# Swapping side chains on a nanobody against a tail terminator

The target was a tail terminator protein. Its site combined helix faces, strand residues and an exposed proline-glycine loop, with several acidic side chains among them.

Target sequence: MFRDYLADQMPGVRVSGDVPAAVPAQLVTIRQVPAGSTDKPRHFGWRRLILRCRHRDGEIAAGGLAETVRDLMVESKYAGLGVRDIDVIGEPGRFDDPDDSTPWFQLTVDALFKSKHTTTTE

Starting nanobody: QVQLQESGGGLVQAGGSLRLSCTTSGRTSSIYAMSWFRQAPGEEREFVGAIRLEDDNTYYADSVKGRFTISRDNAKNTFYLQMNSLKTEDTAVYYCAATTGPSTKRANYYDYWGQGTQVTVSS

The two are predicted to dock like this:
């Protein structure tokens, strides 16, 4: 769901769940992680997503990609995806991967779906 | 520092075909995708399609899918929009566009634009 949405909105950017073997110049990875807060329980339909952004041209470009992804995730509630709300709980920030000399940026988003039993798709 | 120039526009009958070209020059090393947009009178610029330069993967707006094809010349800084089965609704000024930022479907993300080329589809 969110993977296809972001890929549709950014045709020049590769969007995937994992890092491809041939790392593209513009990459966004998206992964659902366990969510658990007292005010956003999973059984009410909340899901937590980690988005990581990498750009061959380095830190400024990766940061710009991450800001674009942030805006698109916030707007996803208007995109007919069954998303009722988006809460950016981690603003875009530098994320250092010890195995990659190119900087990554990471953001964290909580997404509320219409049903507490709705399966989240990437 | 990126310059874009469209060519190939003109008048064509409905059902006909036309091929637009876009040449790029200047500092293209940070351009990883090229996009086509179009604008009819009184309307905002509309995404038509894009090509990702690393793998030539293409993407198209639903309104043109199956009728338009984007390609490029491997030996040149030129990419093309082949438009087949043209409809009067395709009448617009066509722009090629590039950005050093994310290549999105939204015109406001693009820093570099050609001058535009007019395509007019008559019945």
């Amino acid at each position: 769901m969110f993977r296809d949405y972001l890929a549709d909105q950014m045709p020049g950017v590769r969007v995937s769940g994992d890092v491809p073997a041939a790392v593209p110049a513009q990459l966004v990875t998206i992964r659902q992680v366990p969510a658990g807060s007292t005010d956003k329980p999973r059984h009410f339909g909340w899901r937590r997503l980690i988005l990581r952004c990498r750009h061959r041209d380095g830190e400024i470009a990766a940061g710009g990609l991450a800001e674009t992804v942030r805006d698109l995730m916030v707007e996803s509630k208007y995109a007919g995806l069954g998303v009722r709300d988006i809460d950016v709980i981690g603003e875009p920030g530098r994320f250092d991967d010890p195995d990659d000399s190119t900087p990554w940026f990471q953001l964290t988003v909580d997404a509320l779906f219409k049903s507490k039993h709705t399966t989240t798709t990437e | 520092q990126v310059q874009l120039q469209e060519s190939g526009g003109g008048l064509v009958q409905a059902g006909g075909s036309l091929r637009l070209s876009c040449t790029t020059s200047g500092r293209t090393s940070s351009i990883y995708a090229m996009s086509w947009f179009r604008q009819a009178p009184g309307e905002e610029r509309e995404f038509v399609g894009a090509i990702r330069l690393e793998d030539d993967n293409t993407y198209y707006a639903d309104s043109v899918k199956g009728r338009f094809t984007i390609s490029r010349d491997n030996a040149k800084n030129t990419f093309y929009l082949q438009m087949n089965s043209l409809k009067t609704e395709d009448t617009a000024v066509y722009y090629c566009a590039a950005t050093t930022g994310p290549s999105t479907k939204r015109a406001n993300y693009y820093d570099y634009w050609g001058q535009g080329t007019q395509v007019t589809v008559s019945s």

Every structure and binding outcome here came from prediction, and none was measured. Numbering is sequential along each chain, without an antibody scheme.

In the starting model, the binder's F47, A50, R52 and Y59 gathered around target P11, while CDR1 reached target D57. CDR3 stretched from target D8 to the helix bearing L65, T68 and E75. Each mutant was built on the running best, initially this design.

## R52Y, R106N and Y109S

Introducing these swaps lowered predicted affinity sharply. Binder R52 had hydrogen-bonded to the backbone of target P11, R106 had formed a salt bridge with target E75, and Y109 had rested against target T68. The mutant could not be placed reliably. Removing two positive charges near an acidic site may have hurt, but no single swap could be blamed.

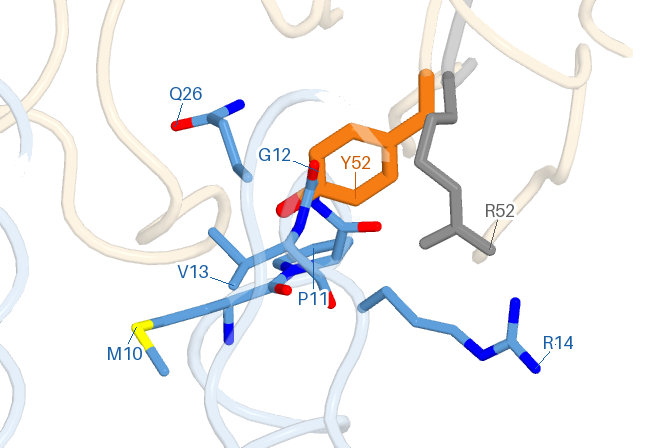
R52Y overlaid on the earlier pose, with the old side chain gray, the new one orange, and target residues including P11 and G12 blue. Here and below, any dashes link polar atoms that lie close in one sampled model; the text follows the consensus of the predictions, so the two can differ.

## S30I and Y32R

Under S30I and Y32R, computed affinity moved far downward. Both original side chains had hydrogen-bonded to target D57, and Y32 had also leaned on target A25 and H55. Isoleucine has no hydroxyl to offer, and although arginine could in principle pair with aspartate, no dependable pose emerged.

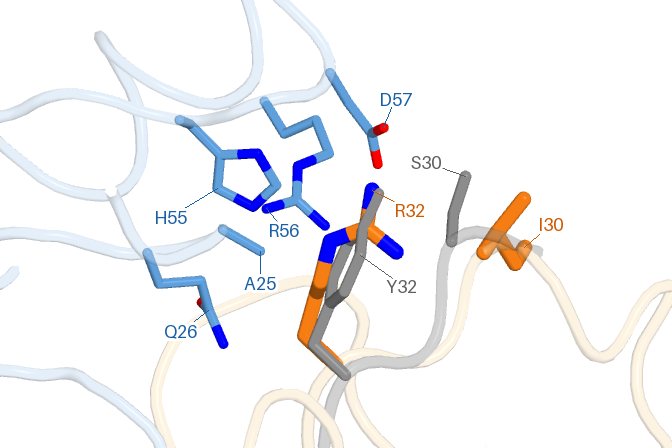
Y32R and S30I overlaid on the earlier pose near target A25, H55 and D57.

## A50G, K105Y and R106N

This trio appeared highly detrimental to modelled binding. Binder A50 had touched target P11, while K105 and R106 had made salt bridges to target D8 and E75. The mutant's position was uncertain, plausibly because neutral replacements could sustain neither charge pair.

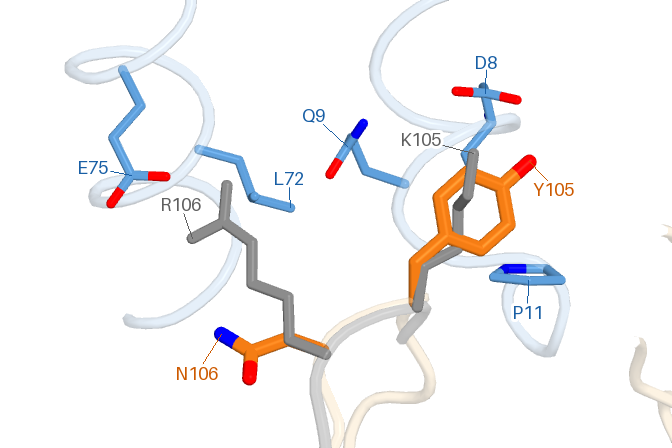
K105Y and R106N overlaid on the earlier pose near target D8 and E75.

## Y32W and S103Y

When Y32W and S103Y were introduced, predicted binding weakened greatly. Tryptophan lacks the hydroxyl that binder Y32 could offer target D57, and S103 had lain close enough to target G12 for a backbone-to-backbone hydrogen bond. The larger rings may have fitted poorly, though no trustworthy structure was available to show it.

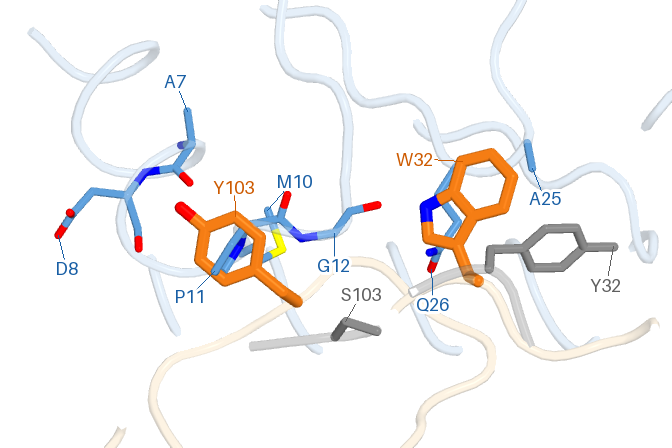
Y32W and S103Y overlaid on the earlier pose near target P11, G12 and Q26.

## P102F and S103I

This mutant was predicted to gain affinity, and it became the running best. Binder P102 had contacted target L65 and T68. Phenylalanine kept both and reached target M10, V13 and G64, spanning a largely nonpolar patch between loop and helix. I103 lay against target P11, replacing serine's backbone bond to target G12.

Elsewhere, binder S30 lost its bond to target D57, while Y32 gained one to target Q26 and the G101 backbone bonded to target Q26 and H55. Burying more hydrophobic surface probably helped, though the two swaps shared the credit.

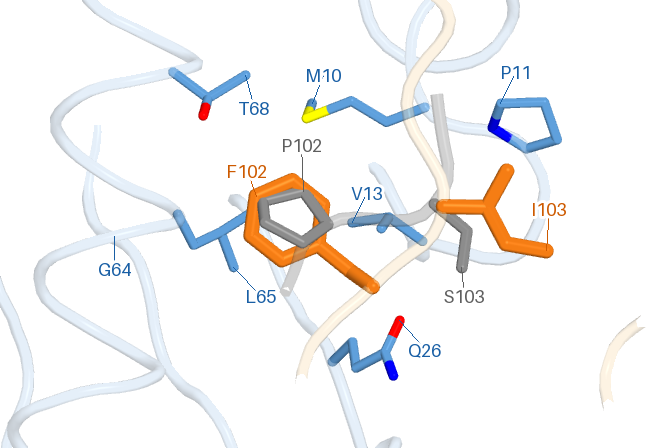
P102F and S103I among target M10, P11, V13, L65 and T68.

## Y59F and I103E

Compared with the running best, the binder carrying Y59F and I103E showed a large loss of predicted affinity. Both original residues had sat against target P11, and the mutant found no convincing pose. A carboxylate would be a poor partner for proline's nonpolar ring, but the missing tyrosine hydroxyl may also have mattered.

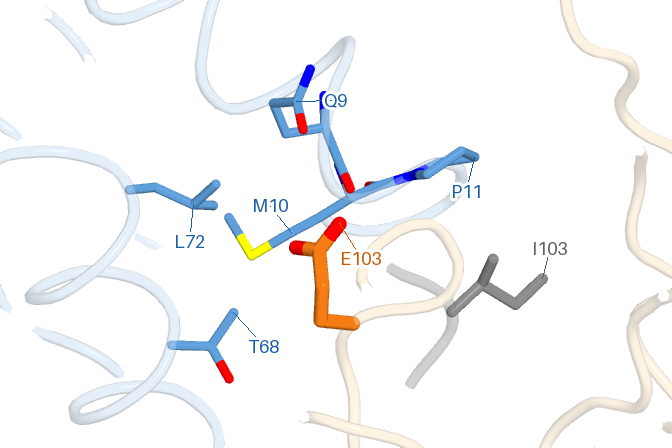
I103E overlaid on the earlier pose near target M10 and P11.

## F102V

Introducing F102V alone lowered computed affinity steeply. Valine touched target V13, Q26 and L65 but no longer reached M10, G64 or T68. Binder G101 lost its backbone bonds, and R106 lost a salt bridge to target D71. New hydrogen bonds from binder R52 and Y109 did not compensate. A short, branched side chain was apparently too small here, despite being hydrophobic.

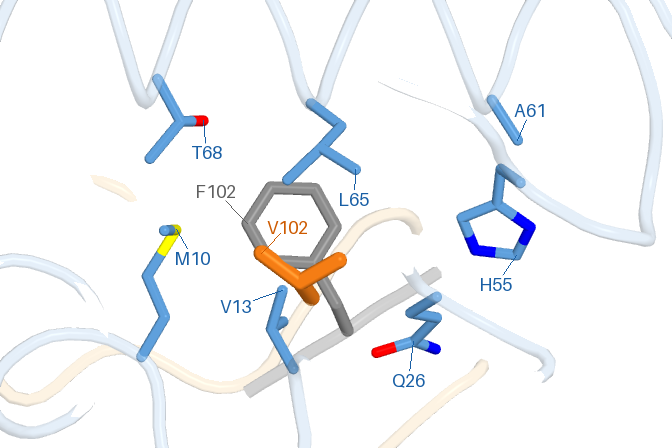
F102V among target M10, V13, Q26, L65 and T68.

## T100S, F102V and T104I

Under these swaps, modelled affinity fell a long way. Binder T100 had made no steady contact, whereas T104 had hydrogen-bonded to the backbone of target Q9. The mutant lacked a reliable pose, and because F102V had already been costly alone, it said little about either threonine.

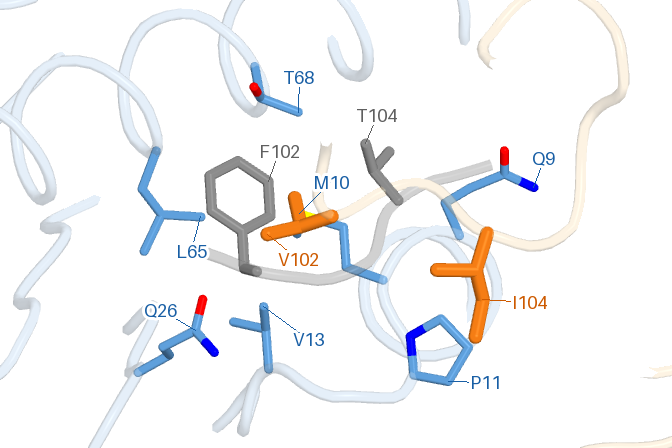
F102V and T104I near target Q9, V13 and L65.

## Y59E, F102L and T104I

This combination appeared strongly detrimental to predicted binding. It put a charge where binder Y59 had met target P11 and G12, removed the ring at 102, and took away the T104 hydroxyl near target Q9. With the complex unresolved by the prediction, any of these could have contributed.

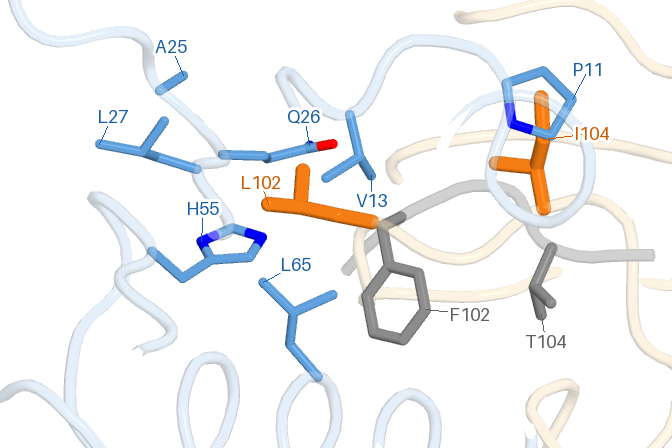
F102L and T104I overlaid on the earlier pose near target P11, V13 and L65.

## R52S, Y59E and T100M

When these swaps were introduced, computed binding weakened severely, leaving no credible pose. By then, binder R52 only grazed target G12, and T100 had no regular partner. Losing the Y59 ring against target P11 and G12 was therefore a likely cause, though it was not isolated.

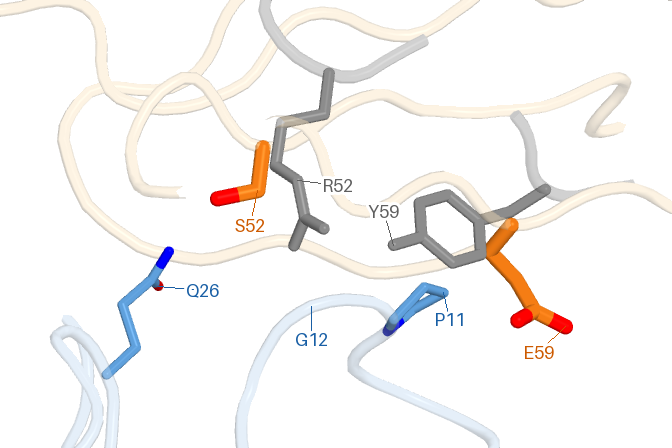
Y59E and R52S near target P11, G12 and Q26.

## G101H

The G101H mutant was predicted to gain affinity and was carried forward. Glycine had offered only backbone bonds to target Q26 and H55. Histidine kept the latter, nestled against target H55 and A61, and hydrogen-bonded to target D57. Its ring, both flat and polar, seemed to suit this mixed surface, outweighing binder F102's lost contact with target M10.

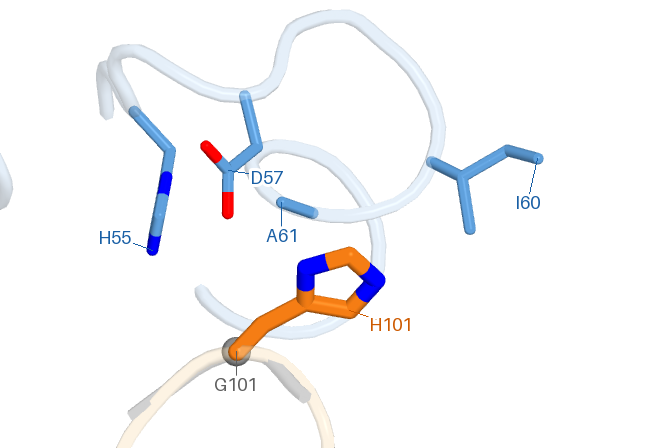
G101H beside target H55, D57, I60 and A61.

## K105S

Against the running best, the binder carrying K105S showed a large loss of modelled affinity. Lysine had lain along target D8, Q9 and P11, with a salt bridge to D8 and hydrogen bonds to the target backbone. Serine gave no dependable pose. Since it could still make backbone bonds, the missing charge and reach were the probable reasons.

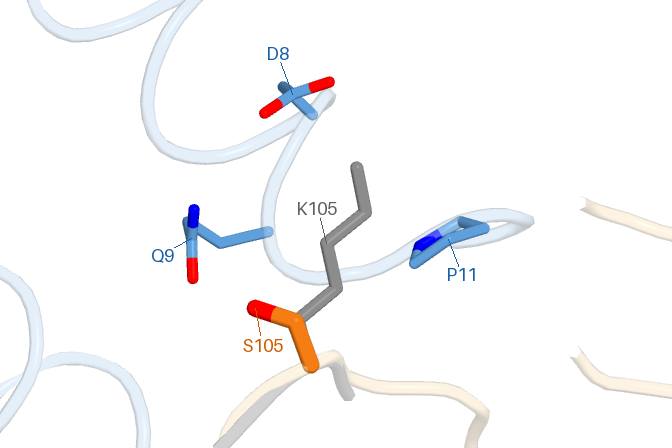
K105S overlaid on the earlier pose near target D8, Q9 and P11.

## R52V, D56G and N57K

Introducing these CDR2 swaps raised predicted affinity, and all three joined the running best. Binder R52 had only brushed target G12, D56 and N57 had made no steady contact, and none of the replacements made any. Binder H101 gained a backbone bond to target Q26, but direct contacts did not explain the improvement.

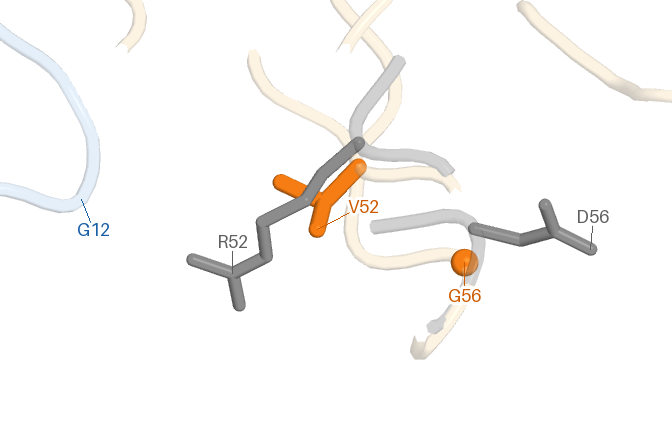
R52V and D56G with target G12.

## F102R and Y109N

Under F102R and Y109N, computed affinity dropped heavily. Arginine stayed against target G64 and L65 and bonded to the backbone of target A61, but lost phenylalanine's contact with target T68. Binder N109 hydrogen-bonded to that threonine, which tyrosine had only skimmed. Meanwhile, binder H101 lost its packing against target H55 and its hold on target D57. The new polar bonds seemingly could not offset the disturbed packing.

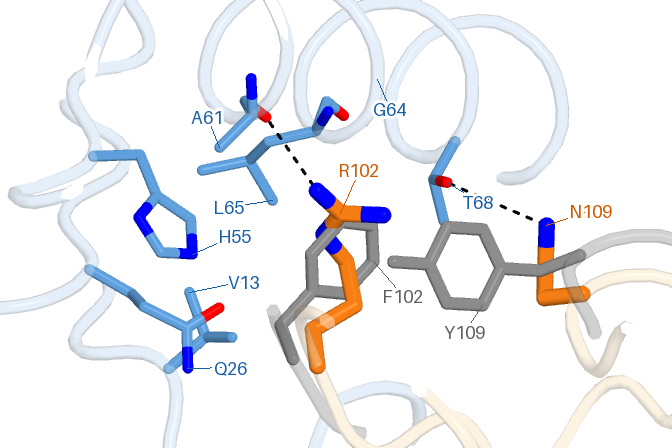
F102R and Y109N near target A61, G64, L65 and T68.

## H101G, F102V and T104I

These swaps appeared very detrimental to modelled binding, and the pose shifted. Glycine lost histidine's contacts with target Q26, H55, D57 and A61. V102 left the helix for target M10 and V13, and I104 met target P11 in place of Q9 and T68. Binder K105 also lost contacts with target D8, suggesting that these neighbouring residues had positioned CDR3 together.

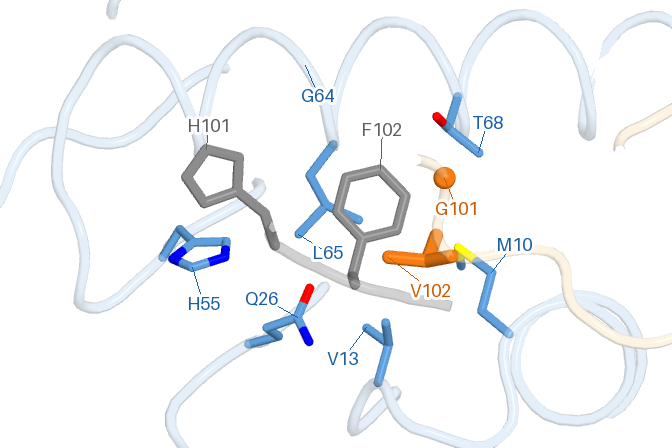
F102V and H101G near target M10, V13, H55 and L65.

## Y59S, F102L and Y109N

Relative to the running best, this mutant showed a steep loss of predicted affinity and could not be placed with confidence. Binder Y59 had covered target P11, F102 had lain on target G64, L65 and T68, and Y109 had lightly touched that same threonine. Replacing three aromatic rings with smaller groups probably removed too much packing surface.

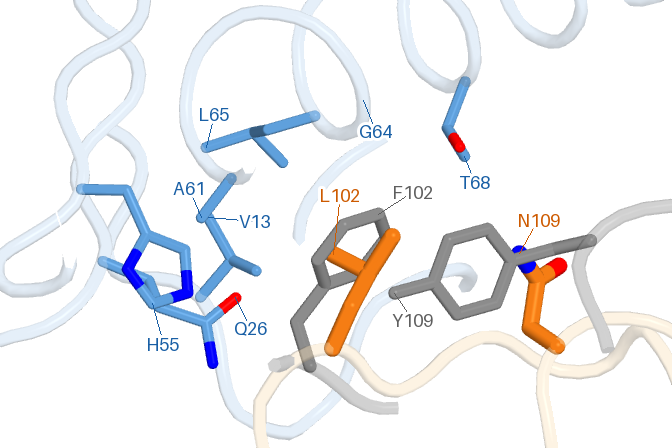
F102L and Y109N near target G64, L65 and T68.

## The resulting design and what the target wants

The best design carried R52V, D56G, N57K, G101H, P102F and S103I. Its predicted binding was far better than the starting nanobody's, and its interface was modelled with confidence.

Final sequence: QVQLQESGGGLVQAGGSLRLSCTTSGRTSSIYAMSWFRQAPGEEREFVGAIVLEDGKTYYADSVKGRFTISRDNAKNTFYLQMNSLKTEDTAVYYCAATTHFITKRANYYDYWGQGTQVTVSS

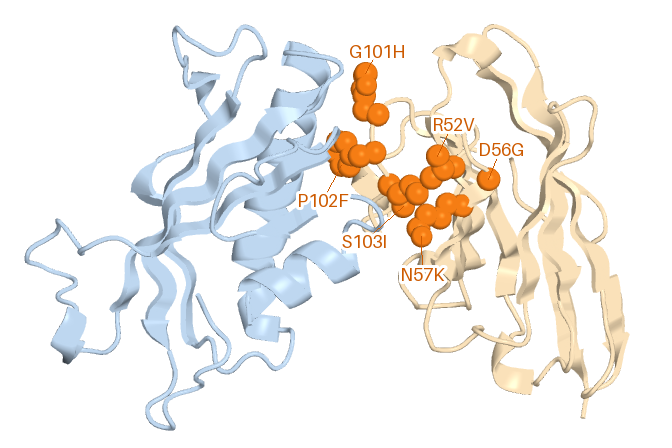
The whole final complex, with the target pale blue, the binder pale orange, and side chains that differ from the start as orange spheres.

The predictions favored an interface carried by binder residues 101 to 106. Single swaps gave the clearest support for histidine at 101 beside target H55 and D57, a large nonpolar ring at 102 against target G64, L65 and T68, and a long, positive side chain at 105 for target D8.

Evidence from combined swaps was less direct. It favored isoleucine at binder position 103 and tyrosine at 59 against target P11, threonine at 104 for the backbone of target Q9, arginine at 106 for target D71 and E75, and tyrosine at 32 for target Q26.

The predictions disfavored shrinking binder F102 or K105, along with combinations that charged position 102, placed acids beside target P11, or removed CDR3's salt bridges. Extra hydrogen bonds did not rescue mutants that gave up the central aromatic packing.